Scientist: The target is a Peptidase A2 domain-containing protein.

Target sequence: MEIEFDFREEQSRIFGQILRPVAEVTFINNEKEVLEYPYVDSGADISLIPKSVGNFLGFEIGKADEITEIKGIGERGVPIIIKKAKIRIGEKLFETRIAWALIEEVPLLLGRTDVFNLFDICFEKNKKTIFSE

Starting minibinder sequence: DEKERALKEFTAYAREWLKEVEEIAKLLSDKNKKKFTKIMANQLLEMVKEYEKETGGLFKYDDFDFDDFDFESEFLKEFVEEFRKRRKKR

A model of the two together, with the target as the first chain:
């Protein structure tokens, strides 16, 4: 199975219009689903969703959960909790670990853990992201 | 004047931001609350540094403090202690 997603056009404060790789990803927890368009980020250890997306999926902070910190560019660490959920990309549905951020101001990312072993992922120049098995 | 206005604007923003932080903290175990406090205190320090840059140095890194804040909860007291401790490491 081969699935293509066009890059999404966005505005960069410095560079004007820029095209970014996104994928169409359905996040699923129990009976709740949400369709999102995370950046496909081979440099991210794990997929990352903002607080509100996890709230919508019915994620809750349990007493057994442990807060950890993810750092990116700069020095602002992001407090997260790792949750298990299912995601669907095209026809493929699978369980994945997701970093649920406890703050809202984070990017929505599709990262490496539980995902990148399942697909060959290709960036076709600056135009398309291609997922193939 | 402009410095005083910048301080008031940042302080008002920080007050609302801290309300959100405290609401999340209420949901946490004591262990997780300590971790969360350290992470978020550092975030506030970075926000202060960024605001200093945005004002071209009119607002200074050391100008912000919690002088006008009411400490109604133990969380806020602990948060302020952590923030002040990290600021001293300059």
């Amino acid at each position: 199975m081969e699935i293509e997603f066009d890059f999404r056009e966005e505005q960069s404060r410095i560079f004007g219009q820029i095209l970014r790789p996104v994928a169409e990803v359905t996040f699923i927890n129990n009976e709740k689903e949400v369709l999102e368009y995370p950046y496909v980020d081979s440099g991210a250890d794990i997929s990352l969703i903002p607080k509100s997306v996890g709230n919508f999926l019915g994620f809750e902070i349990g007493k057994a959960d442990e807060i950890t910190e993810i750092k990116g560019i700069g020095e602002r660490g992001v407090p997260i909790i790792i949750k298990k959920a299912k995601i669907r990309i095209g026809e493929k549905l699978f369980e994945t670990r997701i970093a649920w951020a406890l703050i809202e101001e984070v990017p929505l990312l599709l990262g490496r853990t539980d995902v990148f072993n399942l697909f060959d992922i290709c960036f076709e120049k600056n135009k398309k992201t291609i997922f193939s098995e | 004047d402009e410095k005083e206005r910048a301080l008031k604007e940042f302080t008002a923003y920080a007050r609302e931001w801290l309300k959100e932080v405290e609401e999340i903290a209420k949901l946490l175990s004591d262990k997780n609350k300590k971790k969360f406090t350290k992470i978020m205190a550092n975030q506030l320090l970075e926000m202060v540094k960024e605001y200093e840059k945005e004002t071209g140095g009119l607002f200074k890194y050391d100008d912000f403090d919690f002088d006008d804040f009411d400490f109604e909860s133990e969380f806020l007291k602990e948060f302020v202690e952590e923030f002040r401790k990290r600021r001293k490491k300059r």

Colleague: All structures and binding changes here are computed predictions, not laboratory measurements.

Scientist: Take binder substitutions Ile24 to Val, Leu28 to Ile, Glu46 to Phe and Glu50 to Arg. On the target, Ile24 touches Leu102, Leu28 touches Ile61 and Ile67, and both glutamates meet Arg76, Glu50 through a salt bridge. True or false: predicted binding strengthens.

Colleague: False; it weakens. Ile28 loses target Ile61, and Arg50 puts positive charge beside target Arg76, probably turning attraction into repulsion. The starting design remains the reference.

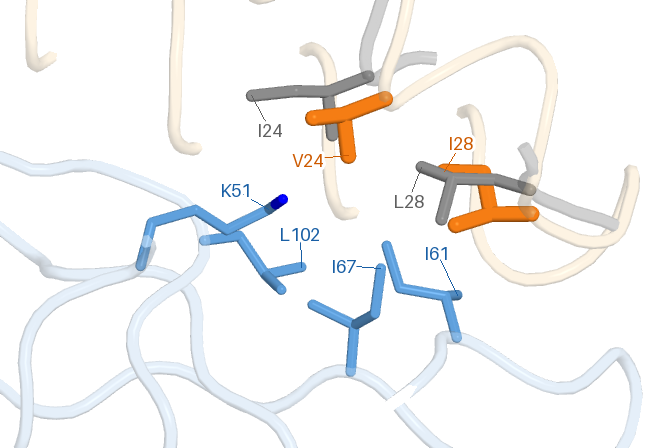
Leu28 to Ile and Ile24 to Val near target Ile61, Ile67 and Leu102, with old side chains gray, new ones orange and target residues blue. Each close-up shows one of several predicted models, with close polar atoms joined by dashes; the text follows the consensus of the predictions, so the two can differ.

Scientist: Assume Lys35 to Gln, Phe36 to Tyr, Asn42 to Thr and Glu50 to Asp. Lys35 pairs with target Glu66, Phe36 contacts Ile67 and Pro79, and Asn42 grazes Glu75. Is binding predicted to drop?

Colleague: No, it stays about level, so the reference stands. Gln35 trades its salt bridge for packing on target Ile67, while Tyr36 and Asp50 preserve their predecessors' contacts, which may explain the tolerance.

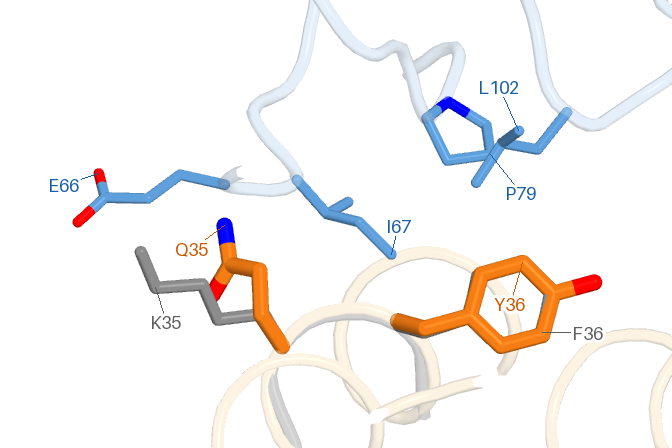
Phe36 to Tyr and Lys35 to Gln near target Glu66, Ile67 and Pro79.

Scientist: Gln43, in the binder's second helix, hydrogen-bonds to the backbone of target Gly77. Is Gln43 to Glu with Leu28 to Glu a predicted upgrade or downgrade?

Colleague: A large downgrade, with no reliable bound arrangement. Burying charge against the target's isoleucines is probably costly, and glutamate lacks glutamine's hydrogen-bond donor.

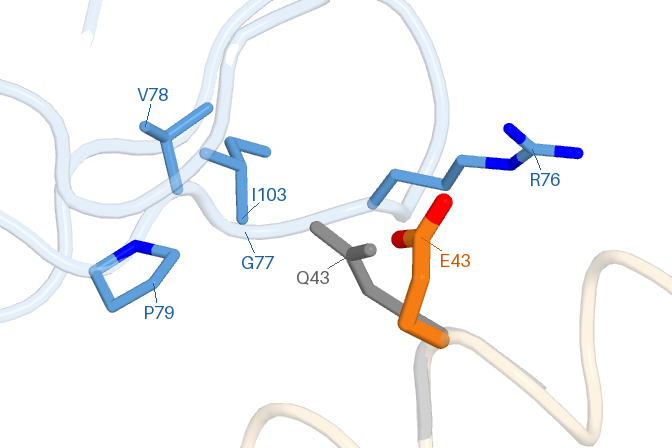
Gln43 to Glu, overlaid on the reference pose, near target Arg76 and Gly77.

Scientist: Consider Leu27 to Tyr, Asn32 to His, Glu46 to Lys and Glu50 to Arg. Leu27 touches target Ile61; Asn32 bonds to the backbone of Asp65 and Ile67. Which is predicted to bind more tightly, variant or reference?

Colleague: The reference, by far. The variant's placement is uncertain, but two new positive charges facing target Arg76 could contribute.

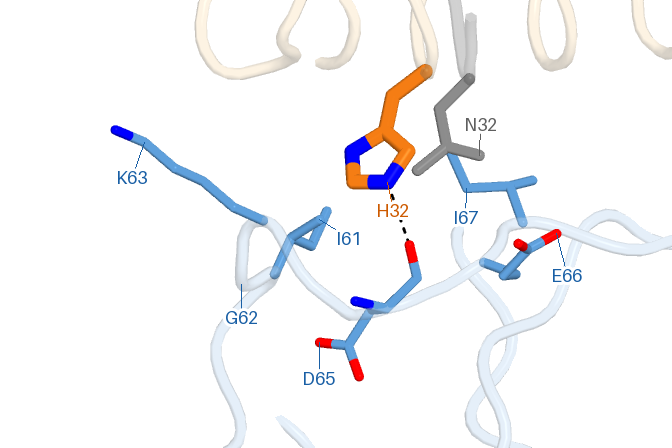
Asn32 to His near target Asp65 and Ile67.

Scientist: True or false: Ile24 to Val, Lys35 to Pro, Gln43 to Met and Glu46 to Lys, altering contacts with target Leu102, Glu66, Gly77 and Arg76, strengthen predicted binding.

Colleague: False; it falls sharply, leaving no dependable complex. Proline may disrupt the second helix, and Lys46 may repel target Arg76.

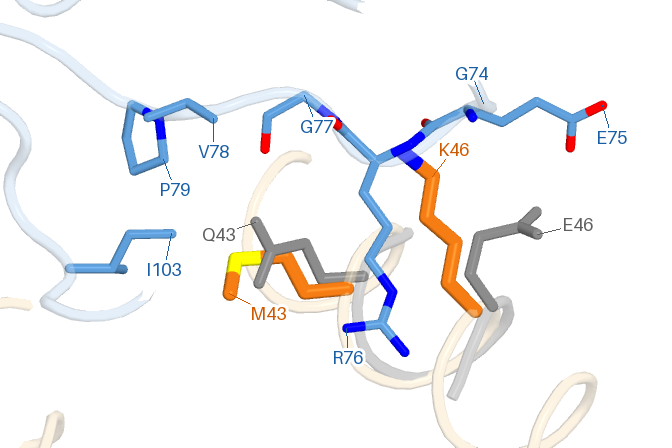
Gln43 to Met and Glu46 to Lys, overlaid on the reference pose, near target Arg76 and Gly77.

Scientist: Assume Leu27 to Phe, Asn32 to Ser, Ile39 to Phe and Glu46 to Asp. Ile39 rests against target Glu69 and Pro79. Does predicted binding drop?

Colleague: Yes, steeply, and the docking becomes uncertain. Perhaps the rings crowd the interface, or serine cannot reach the target backbone.

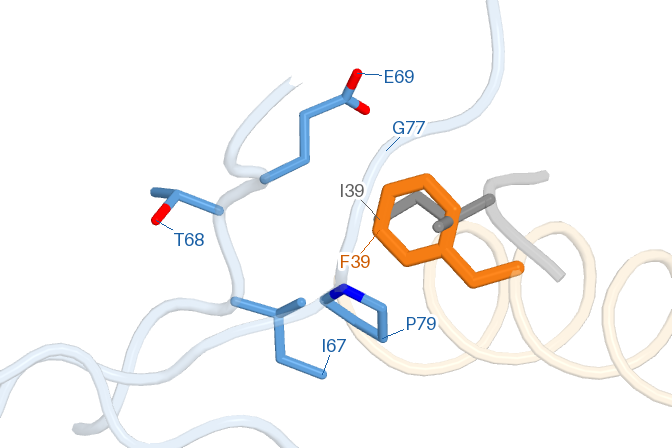
Ile39 to Phe near target Glu69 and Pro79.

Scientist: Asn32 to Gln and Gln43 to Phe change two residues that bond to the target's backbone. Predicted upgrade or downgrade?

Colleague: An upgrade, and the new reference. Gln32 bonds to the backbone of target Gly62 and Asp65, while Phe43 packs against Arg76 and Ile103. Longer reach and added nonpolar burial plausibly outweigh binder Lys35's lost salt bridge, though neither substitution is isolated.

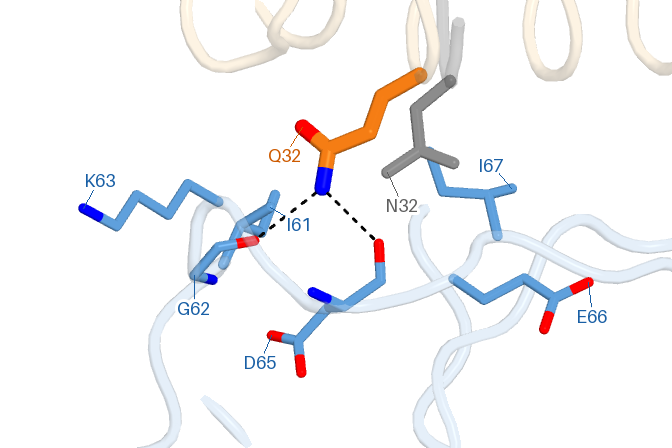
Asn32 to Gln near target Gly62, Asp65 and Ile67.

Scientist: Next come Leu28 to Phe, Phe36 to Pro, Asn42 to Asp and Met47 to Phe. Phe36 now touches target Pro79 and Leu102, and Met47 touches Arg76. Does variant or reference bind more tightly in the prediction?

Colleague: The reference, by a wide margin; the variant finds no convincing fit. Pro36 removes a packing ring and probably distorts the helix.

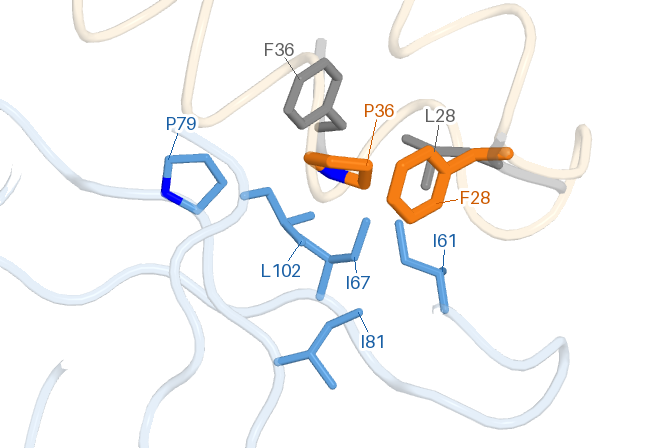
Leu28 to Phe and Phe36 to Pro, overlaid on the reference pose, near target Ile61, Ile67 and Pro79.

Scientist: Take Leu28 to Trp, Gln32 to Trp, Lys35 to Phe and Met47 to Trp. The first three all touch target Ile67. True or false: predicted binding improves.

Colleague: False; it gets much weaker, with no trustworthy placement. Three bulky rings around one isoleucine probably cause crowding.

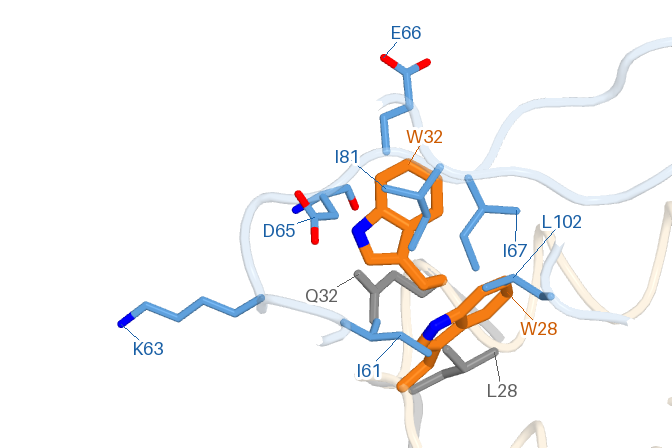
Gln32 to Trp and Leu28 to Trp, overlaid on the reference pose, near target Ile61 and Ile67.

Scientist: Assume Leu27 to Phe, Phe36 to Met, Phe43 to Leu and Met47 to Ile, at contacts with target Ile61, Pro79, Ile103 and Arg76. Is binding expected to drop?

Colleague: Yes. Met36 adds target Ile67, but Phe27 loses Ile61, Leu43 loses Ile103, and Ile47 only brushes Arg76. Thinner packing is the likely cost.

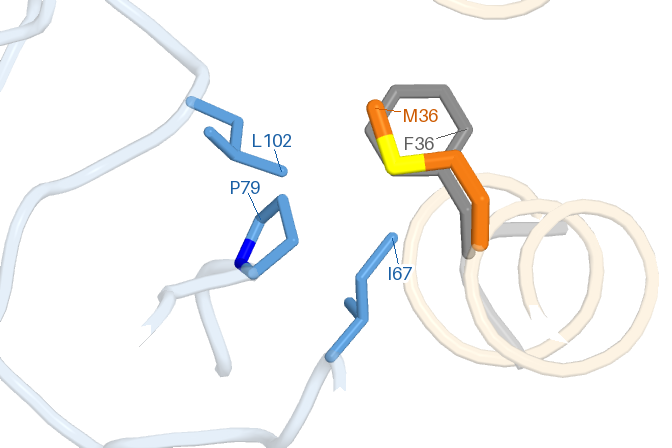
Phe36 to Met near target Ile67, Pro79 and Leu102.

Scientist: Lys35 bonds to target Ile67's backbone, and Phe43 spans Arg76 and Ile103. Is Lys35 to Gln with Phe43 to Pro a predicted upgrade or downgrade?

Colleague: A downgrade. Gln35 keeps that bond and adds one to target Glu66, but Pro43 loses Ile103. Since Gln35 was tolerated earlier, proline is the likelier cause.

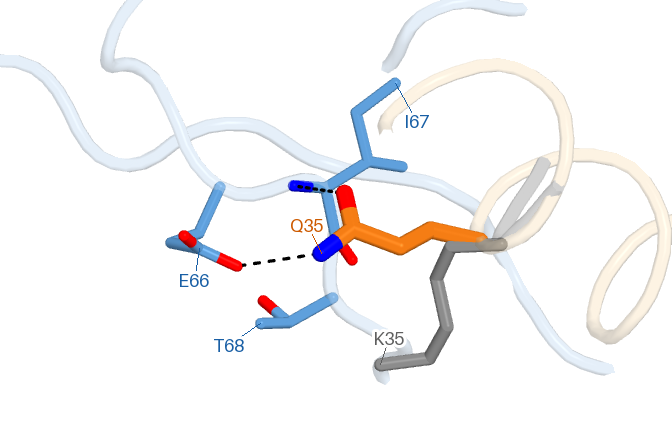
Lys35 to Gln near target Glu66 and Ile67.

Scientist: Compare the reference with Leu27 to Val, Gln32 to Tyr, Phe36 to Val and Met47 to Gly, at contacts with target Ile61, Asp65, Pro79 and Arg76. Which has tighter predicted binding?

Colleague: The reference, by a long way. The variant has no settled position, possibly because three packing side chains shrink and the backbone-bonding amide disappears.

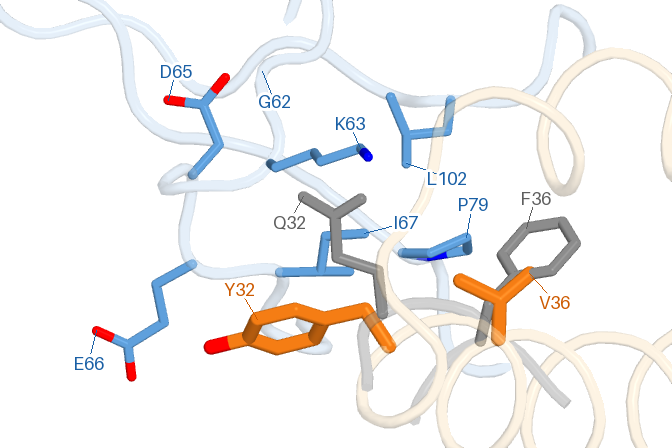
Gln32 to Tyr and Phe36 to Val near target Asp65, Ile67 and Pro79.

Scientist: Take Ser29 to Thr, Met40 to Ser, Glu46 to Gln and Glu78 to Asp. Met40 touches target Pro79 and Ile103, Glu46 touches Glu75 and Arg76, and the others make no lasting contact. True or false: predicted binding strengthens.

Colleague: True, and this becomes the reference. Thr29 reaches target Lys63, and binder Trp17 gains a hydrogen bond to target Glu105, although Ser40 loses its contacts. Gln46 keeps Arg76 and may ease repulsion from target Glu75.

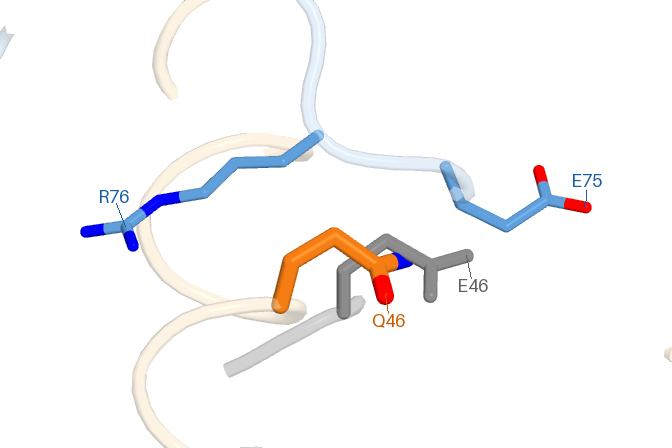
Glu46 to Gln near target Glu75 and Arg76.

Scientist: Assume Phe36 to Val, Ile39 to Val, Phe43 to Lys and Glu54 to Met. The first three cover the target around Val78 and Pro79; Glu54 pairs with Arg13. Is binding predicted to drop?

Colleague: Yes, greatly. Lys43 gains a salt bridge to target Glu75 but loses Ile103, Val36 leaves Pro79 and Leu102, and Met54 abandons Arg13. One new charge pair apparently cannot repay those losses.

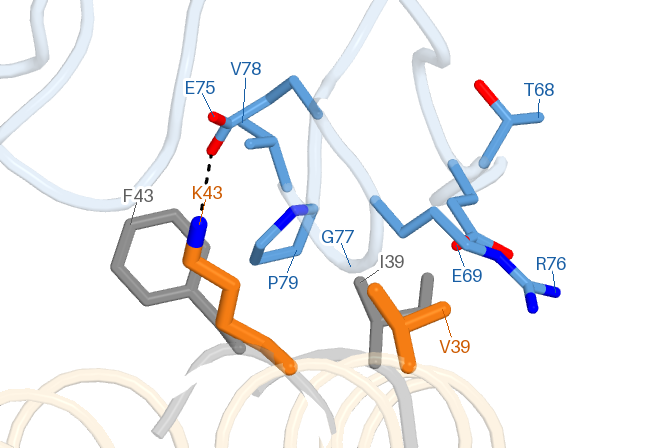
Ile39 to Val and Phe43 to Lys near target Glu75, Val78 and Pro79.

Scientist: Consider Thr11 to Ser, Tyr13 to Phe, Trp17 to Phe and Asp63 to Glu. Tyr13 grazes target Glu105, Trp17 bonds to it, and the others lack steady contacts. Predicted upgrade or downgrade?

Colleague: An upgrade, and it is carried forward. Both phenylalanines pack on target Glu105, and binder Phe17, Glu20 and Ile24 gain Ile103. Smaller rings may let the first helix settle closer.

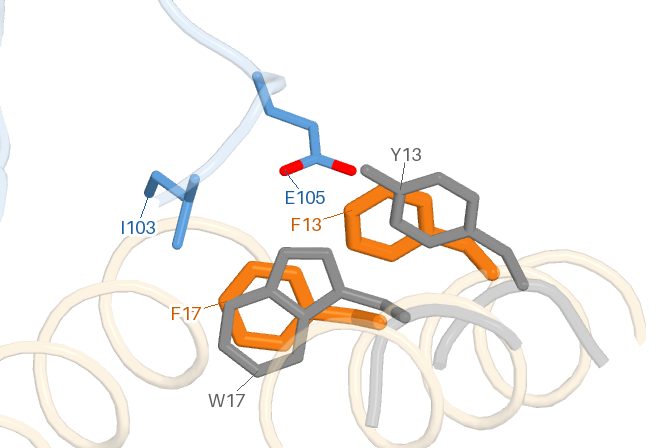
Trp17 to Phe and Tyr13 to Phe near target Ile103 and Glu105.

Scientist: Now Glu20 to Asp, Leu27 to Met, Leu28 to Ala and Phe43 to Leu. Glu20 bonds to target Glu104's backbone, and the leucines share Ile61. Which is predicted to bind more tightly, variant or reference?

Colleague: The reference. Asp20 trades that bond for a salt bridge to target Lys51, Ala28 loses contact, and Leu43 gives up Val78 and Glu105. The shorter side chains probably cover too little.

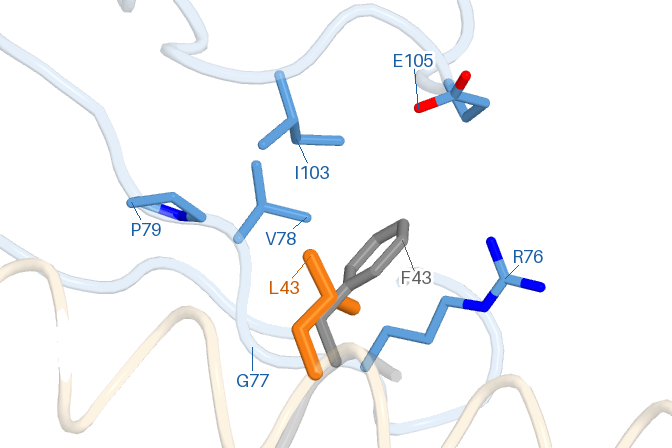
Phe43 to Leu near target Arg76, Val78 and Ile103.

Scientist: True or false: Phe13 to Tyr, Phe17 to Asn, Glu20 to Asp and Phe36 to Ser, all contacting target Ile103 or Glu105, strengthen predicted binding.

Colleague: False; it weakens drastically, and no clear complex emerges. Small polar replacements likely strip target Ile103 of its nonpolar cover.

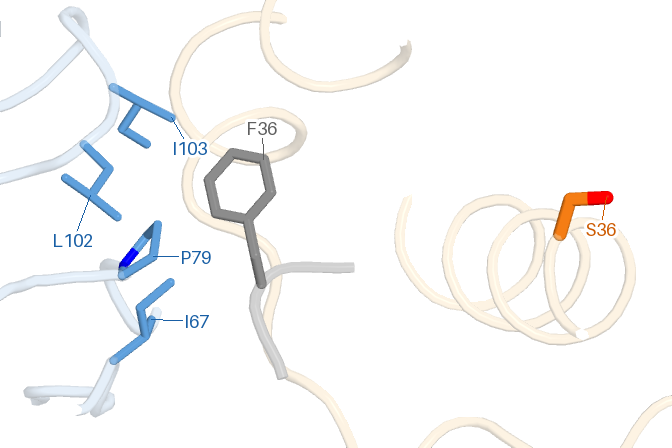
Phe36 to Ser, overlaid on the reference pose, near target Pro79, Leu102 and Ile103.

Scientist: Assume Gln32 to Met, Ile39 to Val, Phe43 to Tyr and Glu50 to Thr, at contacts with target Asp65, Thr68, Ile103 and Arg76. Does predicted binding drop?

Colleague: Yes. Tyr43 adds a bond to target Glu105's backbone, but Met32 loses its backbone bonds, Val39 loses Thr68, and Thr50 reduces the salt bridge to a hydrogen bond. Those losses probably dominate.

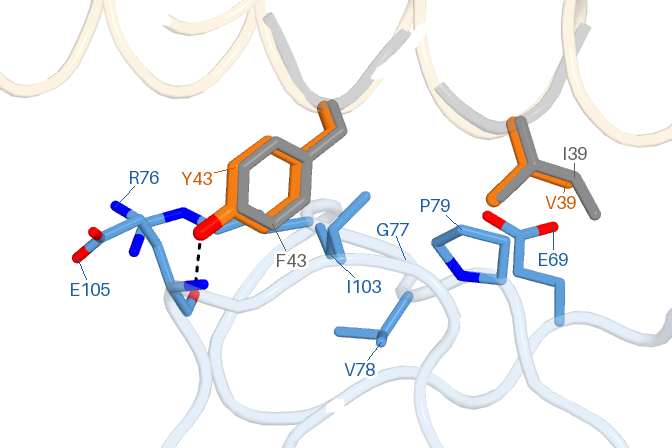
Phe43 to Tyr and Ile39 to Val near target Val78, Ile103 and Glu105.

Scientist: Ile24 touches target Leu102 and Ile103, while Lys26 has no stable partner. Is Ile24 to Thr with Lys26 to Glu a predicted upgrade or downgrade?

Colleague: Neither; it is a sideways move, so the reference stays. Thr24 hydrogen-bonds to target Lys51, perhaps offsetting the lost packing.

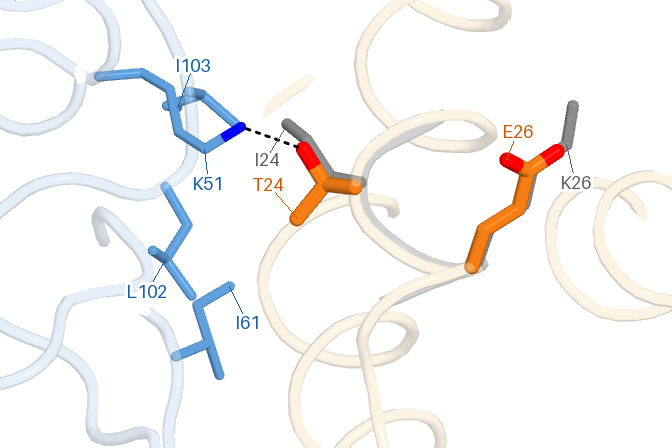
Ile24 to Thr and Lys26 to Glu near target Lys51, Leu102 and Ile103.

Scientist: Which design is best overall?

Colleague: The one that introduced Phe13 and Phe17. Its modelled interface is confident, and its predicted binding far exceeds the starting design's.

Final sequence: DEKERALKEFSAFAREFLKEVEEIAKLLTDKQKKKFTKISANFLLQMVKEYEKETGGLFKYDEFDFDDFDFESEFLKDFVEEFRKRRKKR

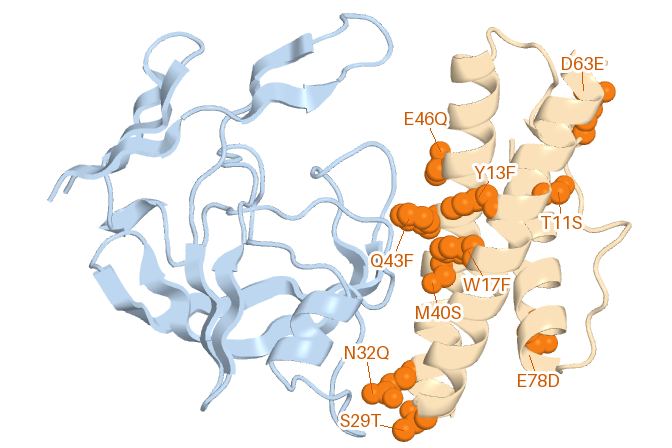
The final complex, with target pale blue, binder pale orange and side chains differing from the start as orange spheres.

Scientist: What does this target want from a binder?

Colleague: The predictions favor nonpolar cover over two patches, though grouped substitutions leave individual contributions uncertain. Binder Leu27 and Leu28 suit the target's Ile61 and Ile67 patch. Binder Phe17, Phe36, Ile39 and Phe43 cover the stretch formed by target Val78, Pro79, Leu102 and Ile103, with Phe13 alongside on Glu105.

Around those patches, they favor long polar side chains that reach the target backbone, binder Gln32 and Glu20, and acids at 50 and 54 facing target Arg76 and Arg13. Neutral glutamine fits at 46, while binder positions 24 and 35 allow some variety. They disfavor positive charge at 46 or 50, proline in the second helix, bulky rings at 27, 28 or 32, and small or charged replacements for the packing phenylalanines.